# Shaping a nanobody against a bacterial dehydratase

Our target is a putative bacterial pterin-4-alpha-carbinolamine dehydratase, and our binder is a nanobody. The site spans the target's final helix, its chain end and a stretch near the N-terminus, a surface mixing charged and nonpolar side chains.

The target sequence: MQLTEEQINELLRGHPDWARNGDGIERTFEFGSFVAAFGFMSSVALISENLFHHPEWRNVYGTVQIRITDHDAGGISTNDLAWIERVDALL

The starting nanobody: QVQLVESGGGLVRTGGSLRLSCAASGSTADIFIRKWYRQAPGLQREWIATIYRSGRIKYASSVEGRFTGSRENEETVYLYLNNLEPEDTAVYYCEVFDLDTLEYYWGQGTQVTVSS

Co-folded model of the target and the binder:
Amino acid sequence: MQLTEEQINELLRGHPDWARNGDGIERTFEFGSFVAAFGFMSSVALISENLFHHPEWRNVYGTVQIRITDHDAGGISTNDLAWIERVDALL
Amino acid sequence: QVQLVESGGGLVRTGGSLRLSCAASGSTADIFIRKWYRQAPGLQREWIATIYRSGRIKYASSVEGRFTGSRENEETVYLYLNNLEPEDTAVYYCEVFDLDTLEYYWGQGTQVTVSS
Repeated sequence: MQLTEEQINELLRGHPDWARNGDGIERTFEFGSFVAAFGFMSSVALISENLFHHPEWRNVYGTVQIRITDHDAGGISTNDLAWIERVDALL
Repeated sequence: QVQLVESGGGLVRTGGSLRLSCAASGSTADIFIRKWYRQAPGLQREWIATIYRSGRIKYASSVEGRFTGSRENEETVYLYLNNLEPEDTAVYYCEVFDLDTLEYYWGQGTQVTVSS
């Protein structure tokens, strides 16, 4: 279910490391090695498949840039919230 | 189902300090992140701090430097409130997200009142 603007603002207030950009939410992660970054990405991949909700992402060495949105809902949704919570729990 | 109990609130003078605690019980195997919020009468709920599984903590700018969080274990976290001001008067809540049920859980809150 697509979130209202008020709900998105509340979500972002509770998730300060994630930032809105258009119809998606983004975060950049920094790791000390490629192996650490890939291990994190592997965990995120499992989470994504379990929720059947997949990010757009880019990895260069220890840097992982992630964007999540709900294309079916046309914006930020409860699916994005569940996904973000699962990913943050890795930290 | 997870139950949360906040405690440690009370009445203190401006400049005073309190320690709040948040204890989780019940089905706690799938909760990892603990968040603190507060809500003053007539205002929106305000995020204050996030305590990650690792013990890393992120604070809202409104309380950074005055409030300190800590994690005792998987079930219990604390929030130390220092240099309290009347504007800190609110009901303080903790929140978890259960990774299995995909539900948010909140306690009933603990009242903090800061007098002049």

Every structure and verdict here comes from a prediction model, with nothing measured in the lab. Numbering runs sequentially along each chain, without an antibody scheme. Substitutions are always in the nanobody, and each mutant is compared with its parent, the best design so far.

## 1. Positions 54 and 102

Ser54Asp/Leu102Ile is strongly disfavored by the calculation. In the parent, CDR2 Ser54 hydrogen-bonds to the backbone of the target's terminal Leu91, while CDR3 Leu102 only grazes target Leu51. The mutant has no reliable placement. An aspartate near the terminal carboxylate might be repelled, but we cannot separate the substitutions. We keep the starting design.

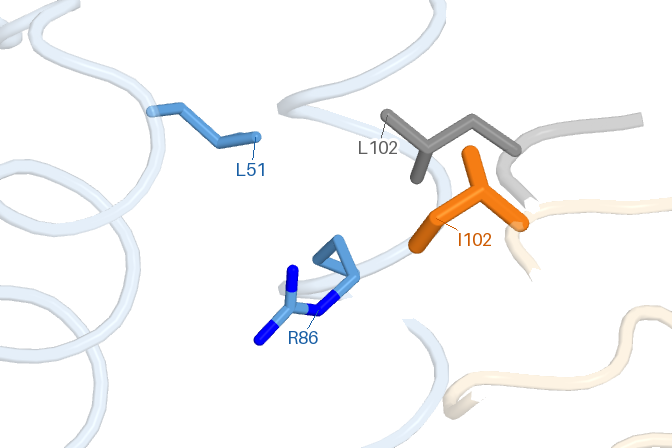
Leu102Ile beside target Leu51 and Arg86, with the old side chain gray, the new one orange and target residues blue. Each close-up shows one of several predicted models, with close polar atoms joined by dashes; some don't hold up in repeat predictions, and the text doesn't count them.

## 2. Positions 33 and 97

With Ile33Val/Phe97Tyr, the modelled interaction gets stronger. In CDR1, Ile33 rests against target Asp88 and Ala89, and the smaller valine retains Ala89. In CDR3, tyrosine lies against target Glu85 just as phenylalanine does. Its hydroxyl may suit that polar neighborhood, though the contacts do not explain the gain. Both substitutions enter the parent.

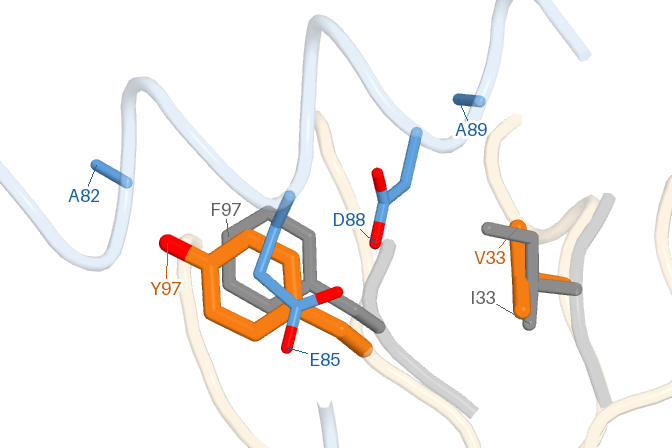
Ile33Val/Phe97Tyr with target Ala82, Glu85, Asp88 and Ala89.

## 3. Positions 97 and 99

Tyr97Glu/Leu99Phe is predicted to be severely damaging. These CDR3 residues normally sit against target Glu85 and Arg86, respectively, and the model cannot place the mutant with confidence. Trading a ring for an acid beside Glu85 plausibly brings repulsion, although the bulkier Phe99 could contribute. The parent stays.

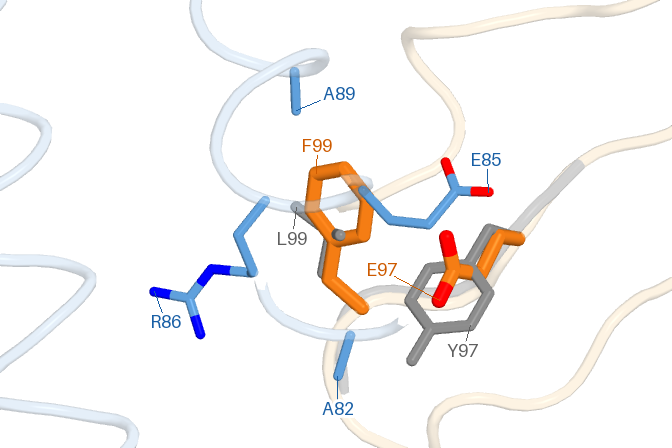
Tyr97Glu/Leu99Phe laid onto the parent's pose, with target Ala82, Glu85, Arg86 and Ala89.

## 4. Positions 35 and 54

Lys35Tyr/Ser54Tyr is less likely to bind, by the model. CDR1 Lys35 hydrogen-bonds to target His15 and the Gly14 backbone, and forms a salt bridge with Glu85. Tyrosine hydrogen-bonds to His15 and Glu85 but gives up Gly14 and the charge pairing. Tyr54 leans on target Leu90, losing serine's bonds to Leu91.

Extra packing appears along the target helix, but apparently does not make up for those polar losses. We carry neither substitution forward.

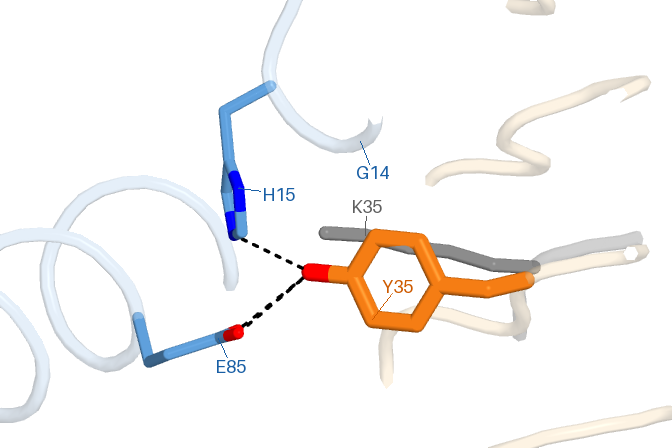
Lys35Tyr with target Gly14, His15 and Glu85.

## 5. Positions 52 and 97

The calculation heavily disfavors Tyr52Arg/Tyr97Phe. CDR2 Tyr52 lies across target Asp88 and Leu91, and Tyr97 against Glu85, but the mutant finds no dependable pose. Phe97 is compatible with a pose in the starting design, so suspicion falls on Arg52, without proof from this pair. The parent is unchanged.

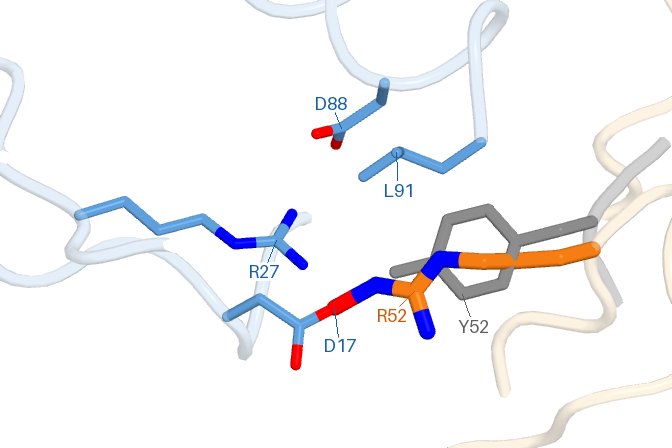
Tyr52Arg with target Asp17, Arg27, Asp88 and Leu91.

## 6. Positions 32 and 53

Phe32Lys/Arg53Trp is predicted to be advantageous. In CDR1, lysine preserves phenylalanine's contact with target Ala89, presumably through its hydrocarbon stem. In CDR2, Arg53 only brushes Ala89 and Leu91, whereas Trp53 makes a main-chain hydrogen bond with Leu91. Nanobody Val33 also reaches target Asp88.

That new bond does not use the indole, so perhaps the loops simply settle better. The credit belongs to the pair, and this is our new parent.

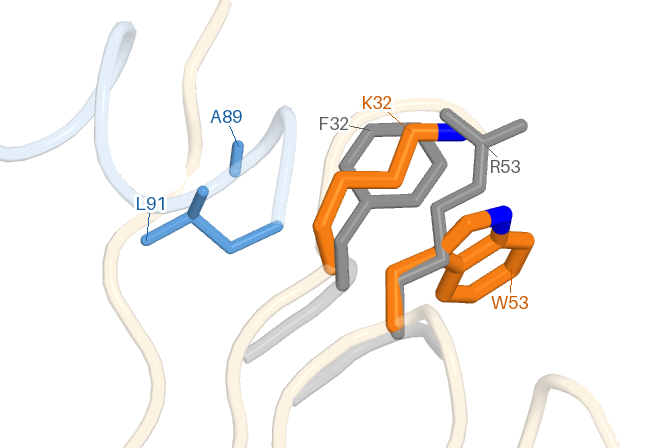
Phe32Lys/Arg53Trp with target Ala89 and Leu91.

## 7. Position 102

Leu102Glu is favored by the calculation. In this parent, the CDR3 leucine has no persistent target contact, and glutamate merely skims target Leu51. A charged group may suit an exposed position better, but the contacts offer no real explanation. We carry Glu102 forward.

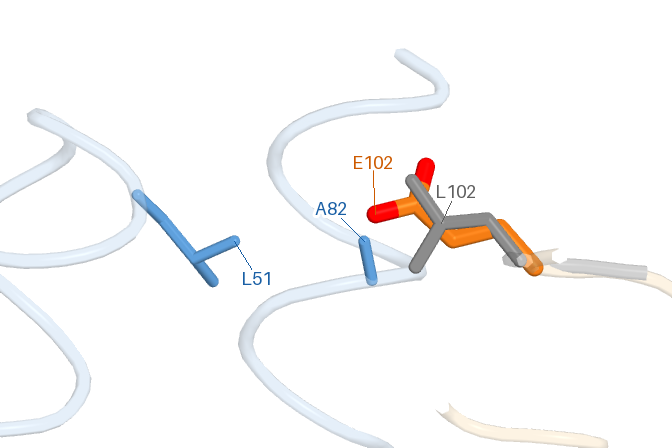
Leu102Glu near target Leu51 and Ala82.

## 8. Position 102

Glu102Asp is predicted to be tolerated, with essentially no change. The shorter acid exchanges a glancing contact with target Leu51 for a salt bridge with Arg86. Why no gain? At the edge of an interface, water competes for both charges, so pairing them may earn little. We retain glutamate.

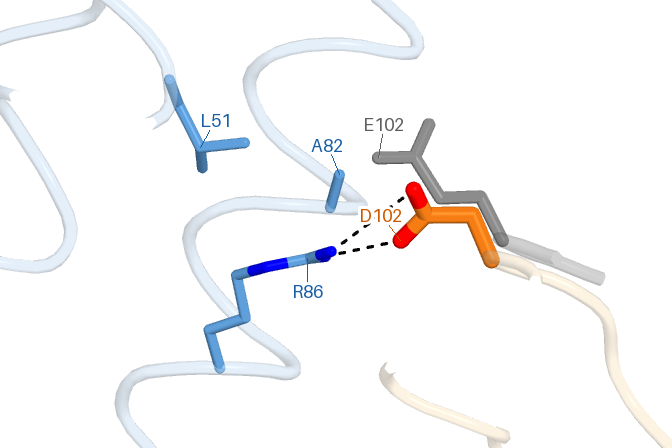
Glu102Asp with target Leu51, Ala82 and Arg86.

## 9. Position 52

With Tyr52Arg alone, the modelled interaction gets much weaker. Where tyrosine covers target Asp88 and Leu91, arginine keeps the Leu91 contact, forms a salt bridge with Asp88 and hydrogen-bonds to its backbone. Nanobody Gln44 and Arg56 even gain hydrogen bonds, to target Arg13 and the Leu91 backbone.

But look at the neighbors. Val33 loses Asp88, and Ser54 loses its main-chain bond to Leu91. The likely lesson is that the flat ring seats the surrounding loops in a way flexible arginine cannot. Tyr52 stays.

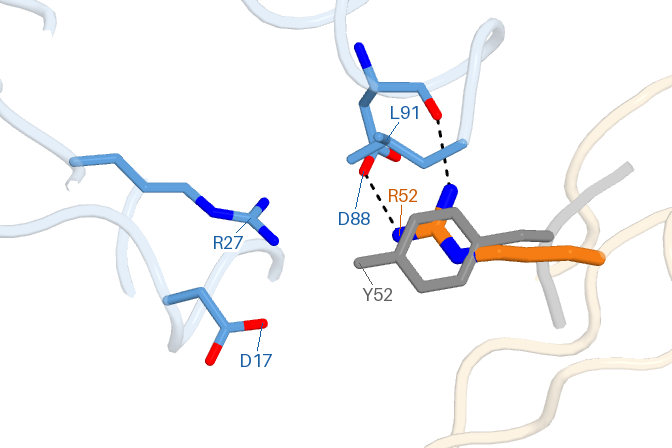
Tyr52Arg on its own, with target Asp17, Arg27, Asp88 and Leu91.

## 10. Positions 52 and 99

Tyr52Arg/Leu99Phe is far less likely to bind, by the model. Arg52 again reaches target Leu91 and the Asp88 backbone, now without the salt bridge, and the same Val33 and Ser54 contacts vanish. Phe99 extends leucine's packing on target Arg86 and Ala89 to Glu85, which also forms a salt bridge with nanobody Lys35. These additions do not rescue Arg52, and we learn little about Phe99 itself. We keep the parent.

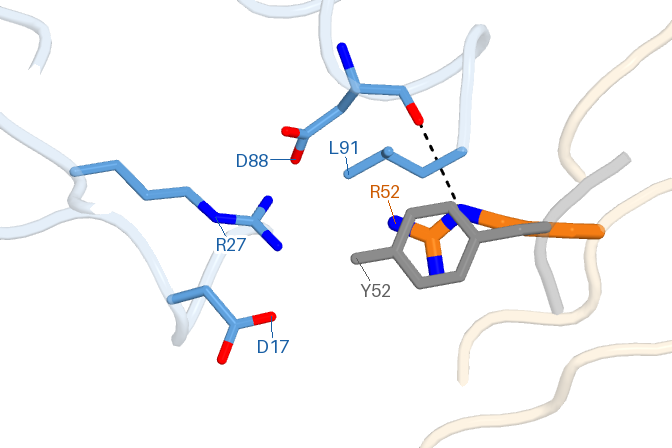
Tyr52Arg in the double mutant, with target Asp17, Arg27, Asp88 and Leu91.

## 11. Positions 53 and 97

Trp53Arg/Tyr97Phe, restoring two starting residues, is disfavored by the calculation. In this comparison, either residue at 53 makes only fleeting contact with target Ala89 and Leu91, so tryptophan's earlier hydrogen bond looks unsteady. Phe97 keeps target Glu85 but shifts from Leu81 to Ala82, and Val33 loses Asp88. Either reversal could be responsible, and we adopt neither.

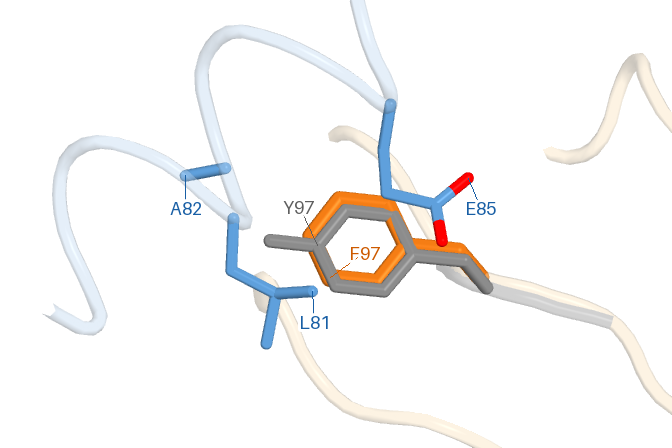
Tyr97Phe with target Leu81, Ala82 and Glu85.

## 12. Position 97

Tyr97Leu is predicted to be highly damaging. Tyrosine spans target Leu81 and Glu85, while the leucine mutant has no trustworthy pose. Since this substitution stands alone, we can infer that hydrophobicity is not enough: the helix surface seems to need the breadth of an aromatic ring. Tyr97 remains.

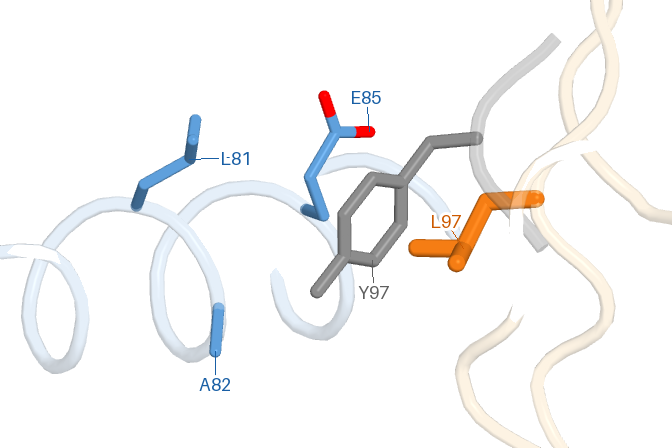
Tyr97Leu with target Leu81, Ala82 and Glu85.

## 13. Positions 97 and 104

For Tyr97Lys/Tyr104Gln, the modelled interaction weakens sharply. Both CDR3 tyrosines rest on target Leu81 and Glu85, and Tyr104 also hydrogen-bonds to Glu85. Lysine could in principle complement that acid, yet no convincing complex emerges. Removing both rings probably costs too much packing, though we cannot divide the blame. The parent stands.

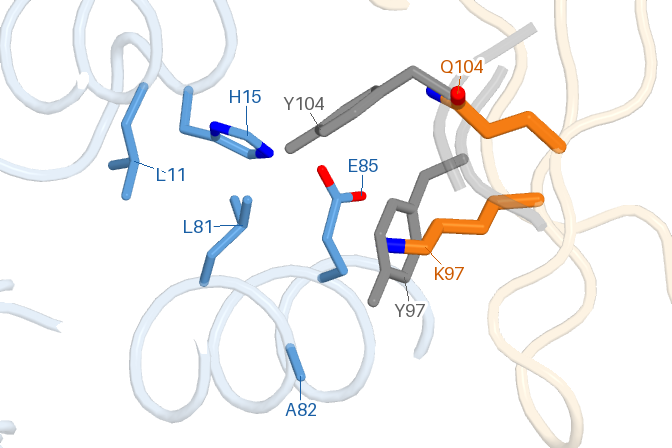
Tyr97Lys/Tyr104Gln with target Leu11, His15, Leu81, Ala82 and Glu85.

## 14. Position 52

Tyr52Leu makes binding much less likely, by the model. The ring that covers target Asp88 and Leu91 is gone, and the mutant cannot be placed reliably. With both arginine and leucine faring poorly, tyrosine's shape, perhaps helped by its hydroxyl, appears to matter here. We keep it.

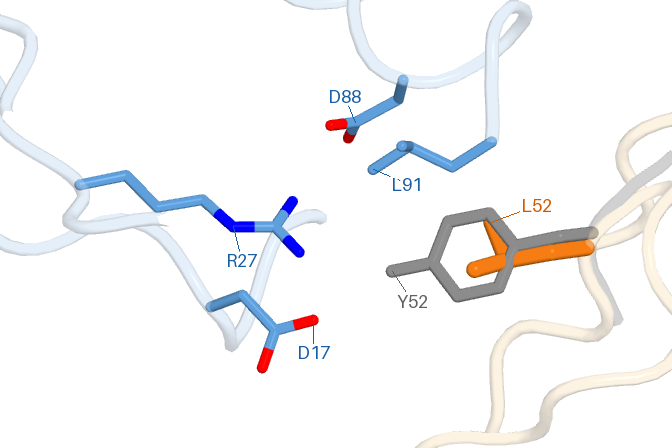
Tyr52Leu with target Asp17, Arg27, Asp88 and Leu91.

## 15. Positions 32 and 35

Lys32Phe/Lys35Ser is strongly disfavored by the calculation. In the parent, Lys32 touches target Ala89, and Lys35 hydrogen-bonds to Gly14 and His15. The mutant's pose is uncertain. Earlier designs accommodate Phe32, so the likelier cause is a serine too short to reach those partners, though that is not tested alone. Both lysines stay.

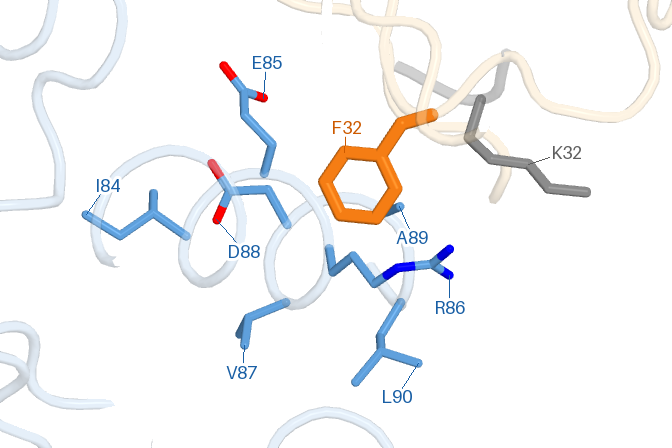
Lys32Phe with the mutant laid onto the parent's pose, beside target residues Ile84 through Leu90.

## 16. Positions 34 and 100

Arg34Met/Asp100Arg leaves the modelled interaction about the same. Neither position, in CDR1 and CDR3 respectively, has lasting contact with the target before or after, which probably explains why even a charge reversal is tolerated. We retain the parent.

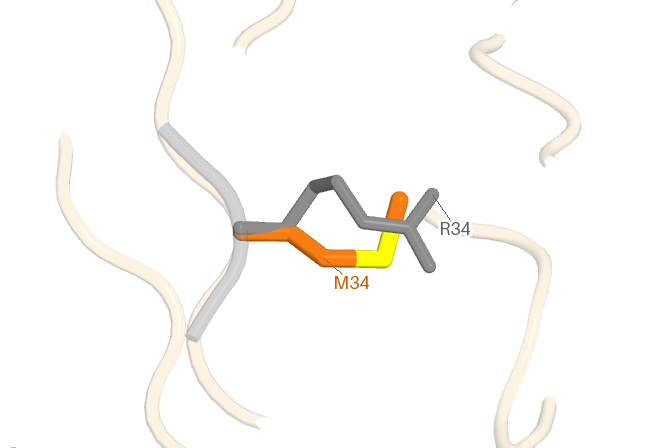
Arg34Met, with no target residue close enough to be drawn.

## What this target wants

The best design is mutant 7, carrying Phe32Lys/Ile33Val/Arg53Trp/Phe97Tyr/Leu102Glu. By the model, it is far more likely to bind than the starting nanobody, and its interface is predicted with confidence.

Its sequence: QVQLVESGGGLVRTGGSLRLSCAASGSTADIKVRKWYRQAPGLQREWIATIYWSGRIKYASSVEGRFTGSRENEETVYLYLNNLEPEDTAVYYCEVYDLDTEEYYWGQGTQVTVSS

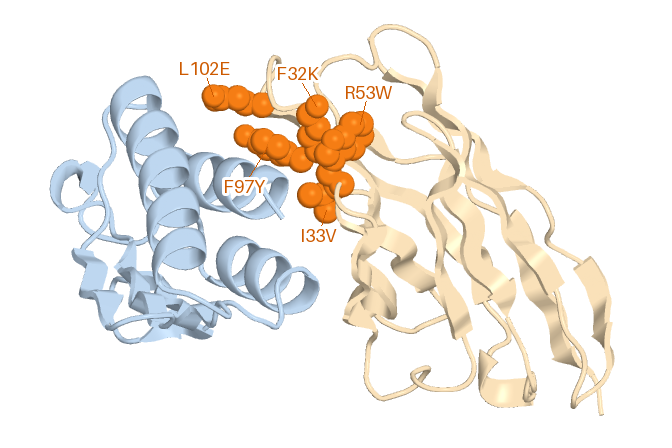
The final complex, target pale blue and nanobody pale orange, with side chains that differ from the start as orange spheres.

The predictions favor aromatic rings against the target's final helix and chain end: Tyr52 on Asp88 and Leu91, and Tyr97 with Tyr104 on Leu81 and Glu85. The evidence is clearest at 52 and 97, where single substitutions test it. Nanobody Lys32, Val33 and Leu99 complete the packing around target Ala89.

They also favor keeping a long hydrogen-bond donor, Lys35, for target Gly14 and His15, and a small Ser54 at the Leu91 backbone, though both conclusions rest on double mutants. Nanobody Trp47 and Lys58 cover the target's Gly14–Asp17 stretch, with Lys58 pairing with Asp17, but neither is varied here. At the periphery, either acid suits position 102, and Trp53 is supported only alongside other substitutions.

What the predictions advise against is trading those rings for aliphatic or charged side chains, even beside an opposite charge. On this surface, a new salt bridge seems to be worth less than the packing and backbone bonds it can displace.